Student: The target is a bacterial YiiD C-terminal domain-containing protein: SVLTLSGWALVSLRLRLAGHDAEVYVADSNLRYLAPVYEDLHAHAEAAEATGWDAFLNTFRQRRKARISIIATRPGADGKPAAEFSGRFVAFAKG

The starting design is a 67-residue minibinder: MPEYRLRVRFTDEDGKSQVVYFDELITPEQLLLLEDIRPRHFENITSLEIELVDESGTVVESIINDN

Computed backbone of the complex, before any changes:
């Protein structure tokens, strides 16, 4: 789904912007459909916790492997979430 | 040094695109760090375009990573 893709992309982009080359996998996921989605497949993704990125990047730098929880949402026609994703991603350093 | 909002466009095997917005503000120089990011484990996705958008939503610069 686009929500899983958005989480994967977010983690991958954050690692690259921090100077890391990594492989990113979905460790687990929960997807909930709350309303019909008819058009444009827009999504938004963010870390589940405010300090999640700092902890994730520090762990990845030290151990070459780290996990992070991501939430992603897809707005419906009224601006309320039409779909919600929560899940954990695992990153492994390449090489 | 202007910063722009980061947006990603996924295109699937049917040519349909999905757009994801991120809160990150990055520079065009930083965009080069995002080359060759590929969604290998998403078999139905044929390309990923990473876009920098201004406040009006206009794409200022982009790169395309083929899957």
């Amino acid at each position: 789904s686009v929500l899983t893709l958005s989480g994967w992309a977010l983690v991958s982009l954050r690692l690259r912007l921090a100077g890391h080359d990594a492989e990113v996998y979905v460790a687990d996921s929960n997807l909930r459909y709350l309303a019909p989605v008819y058009e444009d497949l827009h999504a938004h993704a963010e870390a589940a916790e405010a300090t999640g990125w700092d902890a994730f990047l520090n762990t990845f730098r030290q151990r070459r492997k780290a996990r992070i929880s991501i939430i992603a949402t897809r707005p419906g026609a009224d601006g309320k979430p039409a779909a919600e994703f929560s899940g954990r991603f695992v990153a492994f350093a390449k090489g | 040094m202007p910063e722009y909002r980061l947006r990603v466009r996924f295109t699937d095997e049917d040519g349909k695109s999905q757009v994801v917005y991120f809160d990150e503000l990055i520079t065009p120089e930083q965009l080069l760090l995002l080359e060759d990011i590929r969604p290998r484990h998403f078999e139905n996705i044929t390309s990923l375009e990473i876009e920098l958008v201004d406040e009006s939503g206009t794409v200022v610069e982009s790169i395309i990573n083929d899957n």

Where do they meet?

Tutor: Binder strand 2 pairs with the target strand around Ala43, while hydrophobic binder side chains cover a helical target face including Leu5, Trp8, Leu13 and Leu17. Every structure and binding effect here is computed, not measured.

Student: The first trial mutates binder Phe22 to Trp and Leu33 to Val. Phe22 touches target Ala9, Leu10 and Leu13, and Leu33's backbone hydrogen-bonds to target Arg16. Which way does binding move?

Tutor: Downward, by prediction. Both positions keep their partners, but binder Leu6 and Leu48 lose theirs. Packing may be disturbed, though neither mutation can be singled out.

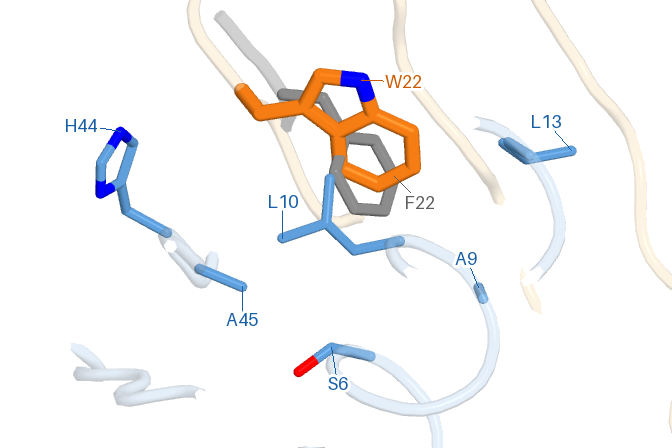
Phe22 to Trp near target Ala9, Leu10 and Leu13, with the old side chain gray, the new orange and target residues blue. Throughout, dashed lines are the polar contacts of just the one model drawn; a bond that most other predictions lack is treated as absent in the text.

Student: Binder Arg38 only grazes target Trp8. Does Arg38 to Ile make a weaker binder?

Tutor: Yes, far weaker in the prediction. Ile makes no lasting target contact, and binder Phe10 leaves target Leu5 and Ala9. Perhaps the loop shifts; Arg38's own contact explains little.

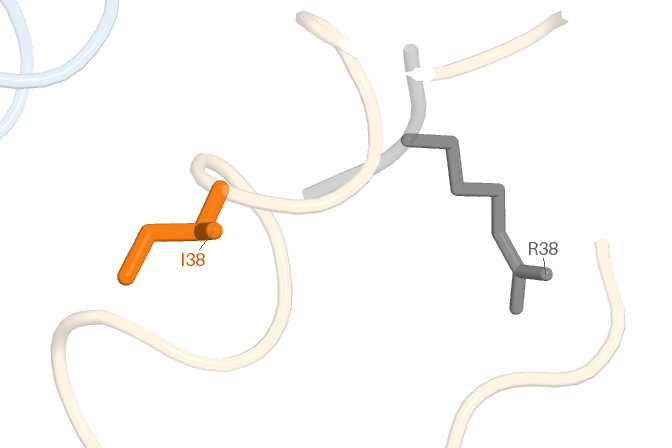
Arg38 to Ile, with the old binder laid onto the new pose and no target residue close enough to draw.

Student: Binder Phe10 rests on target Leu5 and Ala9, and Glu35's backbone bonds to target Arg16. What is your estimate for Phe10 to Tyr with Glu35 to Tyr?

Tutor: Predicted binding weakens greatly, and the binder has no reliable placement. A hydroxyl may suit Phe10's greasy surroundings poorly, but either mutation could be responsible.

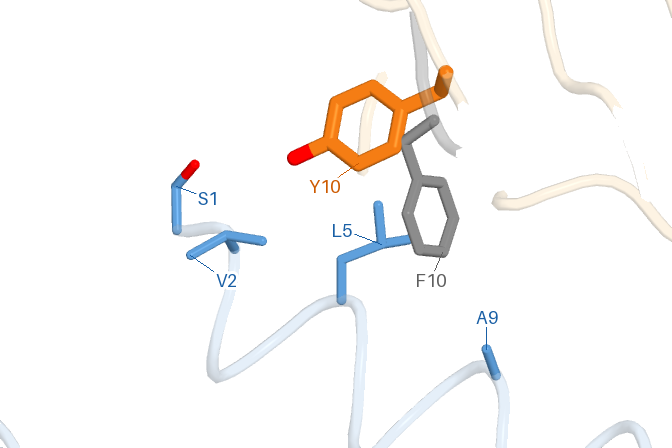
Phe10 to Tyr near target Leu5 and Ala9.

Student: Binder Pro39 lies against target Trp8. Is Pro39 to Thr favourable?

Tutor: No, it is predicted to be very unfavourable, leaving the pose uncertain. Proline's rigid ring probably shapes the loop as well as covering the indole.

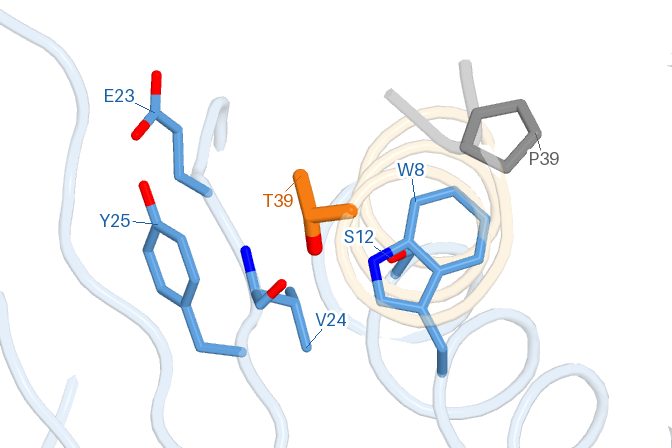
Pro39 to Thr, laid onto the earlier pose, near target Trp8, Ser12 and Tyr25.

Student: Binder Val8 brushes target Leu13, and Phe42 touches target Thr4, Leu5 and Trp8. Is Val8 to Ala with Phe42 to Leu neutral?

Tutor: No, it is detrimental in the prediction. Ala8 makes no persistent contact and Leu42 misses Thr4. Shrinking both plausibly loosens the packing.

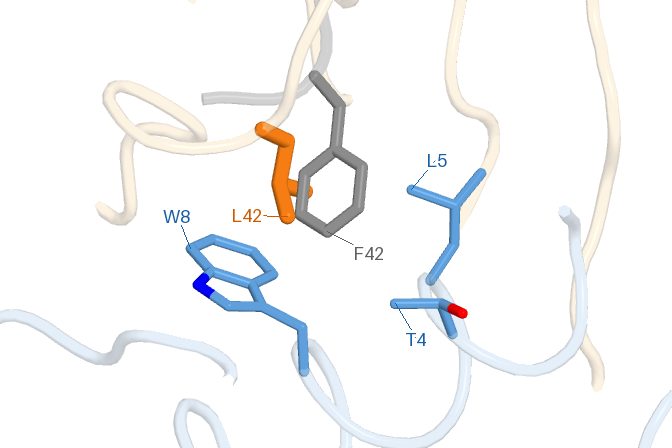
Phe42 to Leu near target Thr4, Leu5 and Trp8.

Student: Binder Leu33 bonds to target Arg16 through its backbone. Does Leu33 to Gln bind more tightly than the best design so far, still the starting one?

Tutor: No, about as tightly, by prediction. Gln keeps that bond and adds one to Arg16's backbone. A backbone bond needs no particular side chain, which may explain the tolerance.

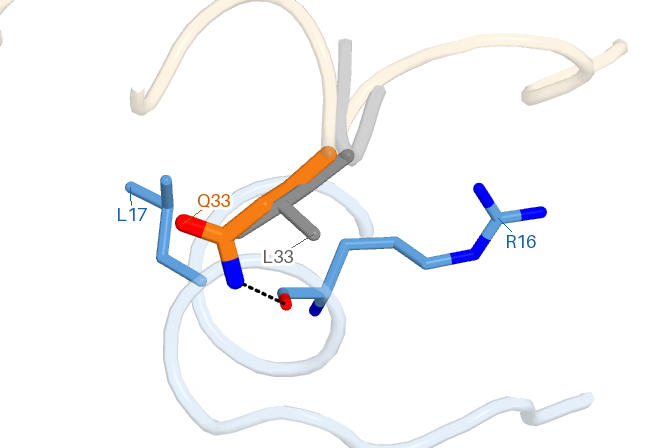
Leu33 to Gln near target Arg16 and Leu17.

Student: Where does Phe10 to Leu move binding, given that binder ring's contact with target Leu5 and Ala9?

Tutor: Downward, as modelled. Leu reaches only Leu5, and binder Phe22, Phe42 and Leu48 also lose contacts. The full ring seems to support the surrounding packing.

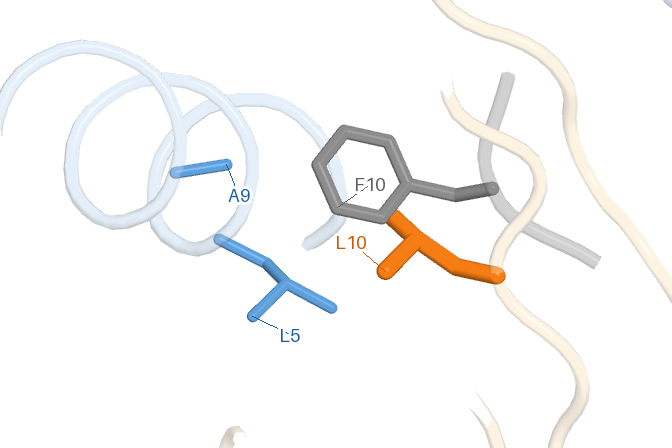
Phe10 to Leu near target Leu5 and Ala9.

Student: Binder Phe22 covers target Ala9, Leu10 and Leu13, and Leu33 bonds to target Arg16. Does Phe22 to Thr with Leu33 to Gln weaken binding?

Tutor: No, predicted binding is about equivalent. Thr retains only Leu10, and Gln keeps the backbone bond. New hydrogen bonds, including binder Tyr21 to target Ala45 and binder Asp23 to target His44, may offset the lost packing.

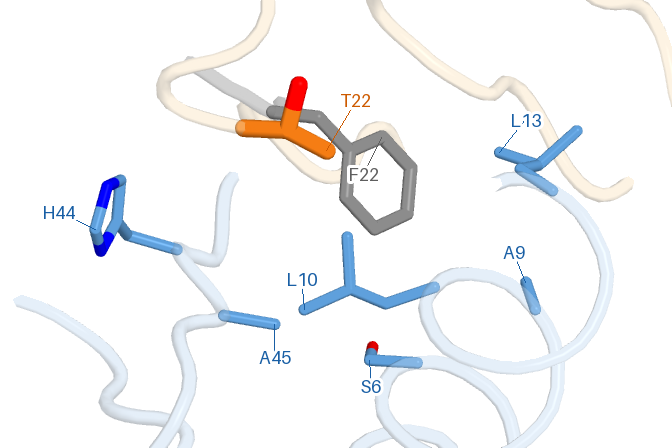
Phe22 to Thr near target Ala9, Leu10 and Leu13.

Student: Binder Lys16 has no regular target partner, while Leu33 has its bond to target Arg16. What do you expect from Lys16 to Glu with Leu33 to Gln?

Tutor: Binding is roughly preserved, by this estimate. Gln bonds as it does alone, and Glu16 stays clear of the target, so its charge probably matters little.

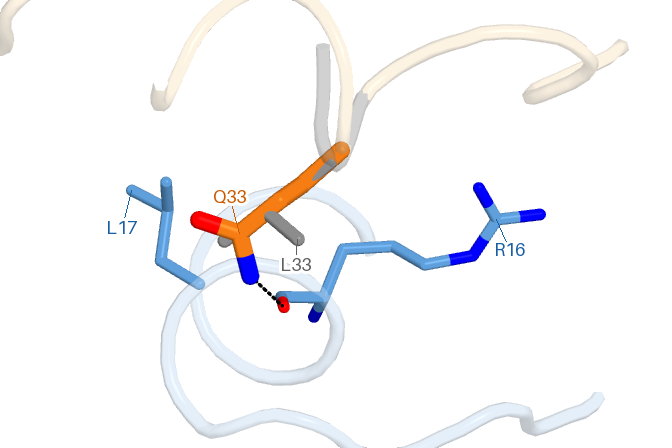
Leu33 to Gln near target Arg16 and Leu17.

Student: Binder Leu34 touches target Leu13, Arg16 and Leu17, and Leu48 touches target Trp8. Is Leu34 to Arg with Leu48 to Glu favourable?

Tutor: No, strongly unfavourable in the prediction, with no dependable pose. Both put charge into hydrophobic packing, a likely cost, though their shares are unknown.

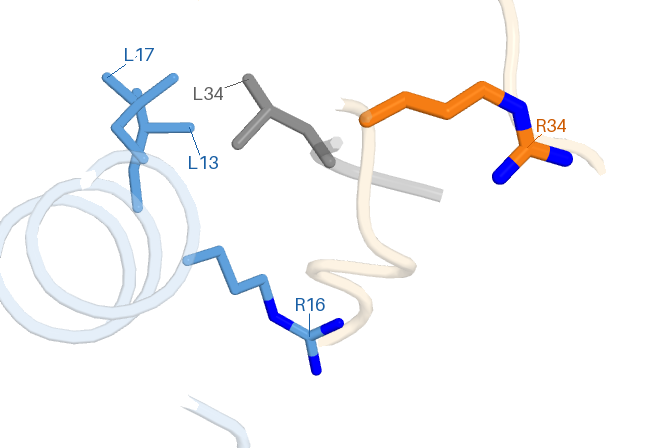
Leu34 to Arg near target Leu13, Arg16 and Leu17.

Student: Binder Val20 sits against target Ser6 and Ala43. Is Val20 to Ala neutral?

Tutor: No, it is predicted to be beneficial, and becomes the best design so far. Ala keeps only Ser6, but binder Tyr21 gains a backbone bond to target Ala45, binder Phe22 reaches Ala45 too, and binder Asp23 bonds to target His44. Less bulk seems to let the strands pair further.

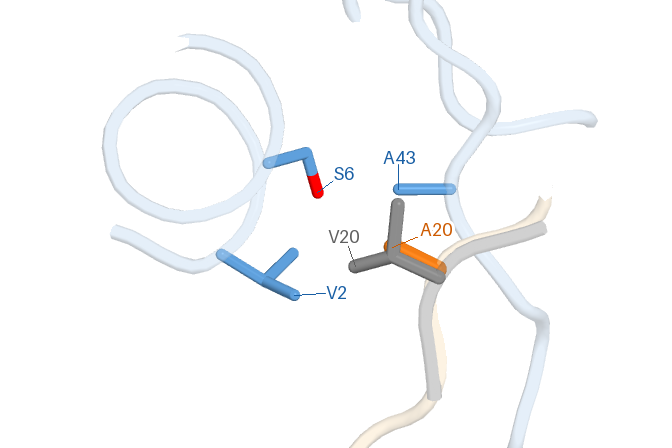
Val20 to Ala near target Val2, Ser6 and Ala43.

Student: With Ala20 kept, binder Leu33 bonds to target Arg16 and touches target Leu17, while Phe42 covers target Thr4, Leu5 and Trp8. Does Leu33 to Glu with Phe42 to Leu bind more tightly?

Tutor: No, far less tightly, as computed. Glu only skims Arg16 and Leu17, Leu42 misses Thr4, and the pairing with target Ala45 disappears. These losses may add up. Both trials containing Leu42 fare worse, but neither isolates it.

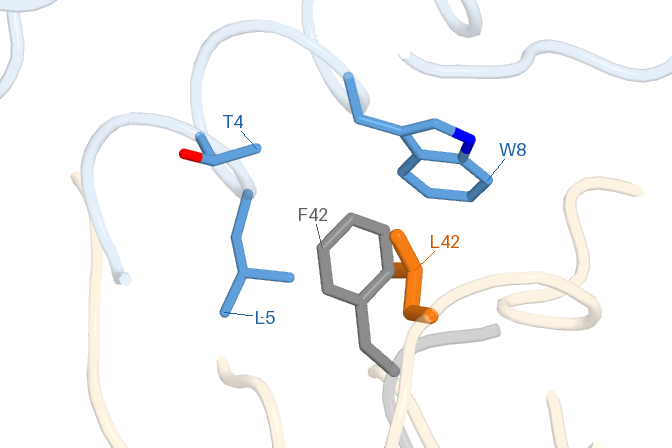
Phe42 to Leu near target Thr4, Leu5 and Trp8.

Student: Binder Glu24 forms a salt bridge with target Arg14, and Pro39 meets target Trp8. Which way does Glu24 to Asp with Pro39 to Leu go?

Tutor: Sharply downward in the prediction, without a trustworthy pose. The earlier Thr result makes losing proline suspect, though the shorter Asp might also strain the bridge.

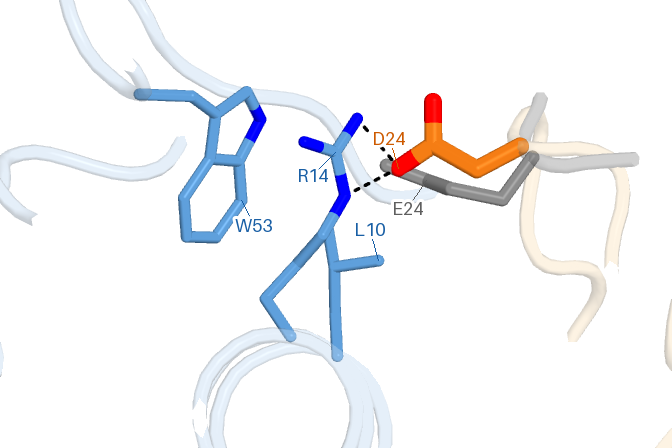
Glu24 to Asp near target Leu10, Arg14 and Trp53.

Student: Binder Ala20 touches just target Ser6. Does Ala20 to Trp make a weaker binder?

Tutor: Yes, weaker by prediction. Trp also reaches target Ala9, Leu10, Leu13 and Ala43, but the strand's backbone bonds to target Ala43 and Ala45 vanish. Its bulk apparently pries the strands apart.

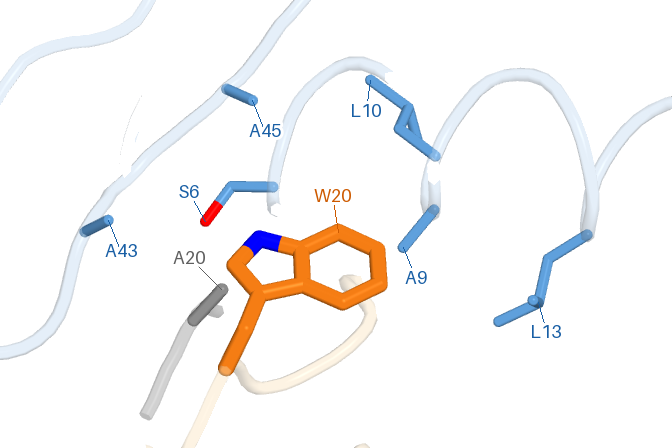
Ala20 to Trp near target Ser6, Ala9, Leu10, Leu13 and Ala43.

Student: Binder Phe10 now touches target Leu5, Ser6 and Ala9, and Ile50 grazes target Leu13. What is your estimate for Phe10 to Tyr with Ile50 to Ala?

Tutor: Predicted binding weakens greatly. Tyr keeps only Leu5, Ala50 has no stable contact, and the pairing with target Ala45 goes. Tyr may fit poorly, but it is never tested alone.

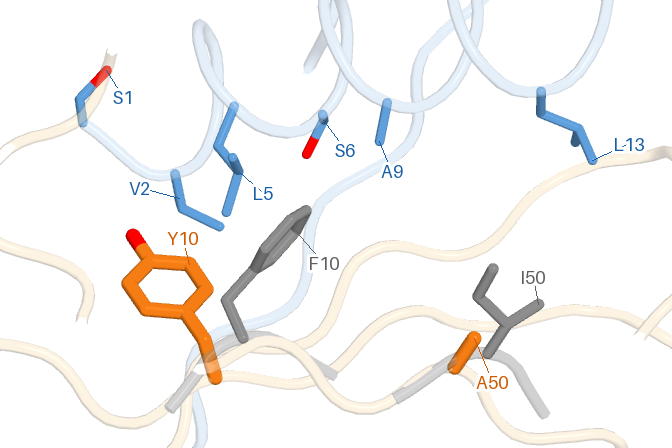
Phe10 to Tyr and Ile50 to Ala near target Leu5, Ser6, Ala9 and Leu13.

Student: Binder Val19 touches target His42 and pairs with target Ala43. Binder Asp23 bonds to target His44, near target Glu46. Is Val19 to Leu with Asp23 to Asn favourable?

Tutor: Yes, by prediction, and both join the best design so far. Leu loses His42 but keeps the backbone bond, while Asn hydrogen-bonds to His44 and Glu46. Replacing charge repulsion with a bond is a plausible reason, though Leu may contribute.

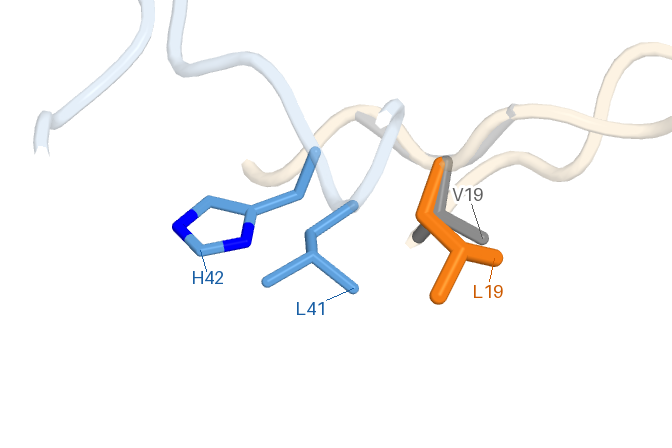
Val19 to Leu near target Leu41 and His42.

Student: Binder Gln18 touches target Val2 and bonds to target Arg74, while Arg40 has no lasting contact. Is Gln18 to Ser with Arg40 to Ala neutral?

Tutor: Yes, roughly neutral as modelled, so neither is kept. Ser retains Val2 but loses Arg74, suggesting that bond is dispensable. Ala40 likewise has no regular partner.

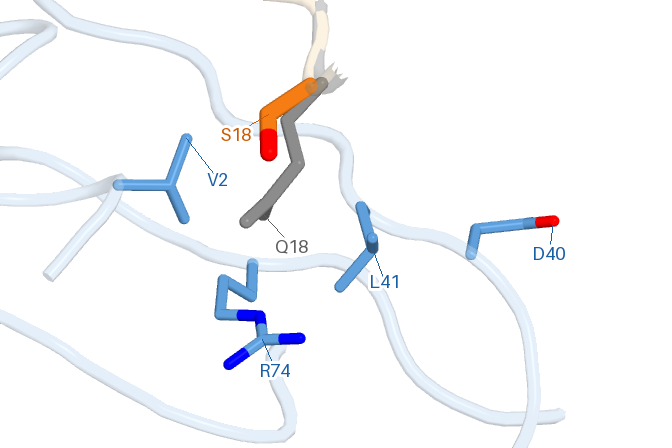
Gln18 to Ser near target Val2 and Arg74.

Student: Which design is best overall?

Tutor: The one carrying Val19 to Leu, Val20 to Ala and Asp23 to Asn, predicted to bind better than the start, with a confidently modelled interface: MPEYRLRVRFTDEDGKSQLAYFNELITPEQLLLLEDIRPRHFENITSLEIELVDESGTVVESIINDN

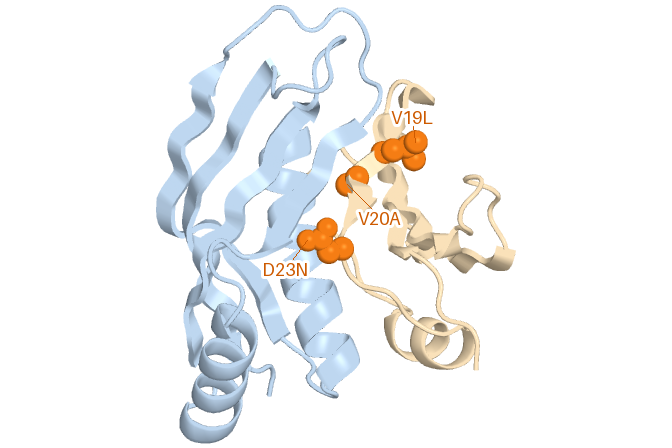
The final complex, target pale blue and binder pale orange, with side chains that differ from the start as orange spheres.

Student: What does this target want from a binder?

Tutor: The predictions favor a strand paired with target Ala43 and Ala45, with a small side chain at binder position 20 and, more tentatively, a neutral hydrogen-bond donor at 23 beside target Glu46. They favor Phe10 over target Leu5 and Ala9, Pro39 against target Trp8, and keeping binder Arg38. Paired mutations suggest also retaining binder Phe42 and hydrophobic Leu34. Binder Ile37 and the Glu24 salt bridge sit in the interface, but their individual worth is untested. Binder positions 16, 18, 22, 33 and 40 tolerate some substitutions. Avoid bulk that disrupts strand pairing, charge in the hydrophobic patch, and replacing the loop's proline.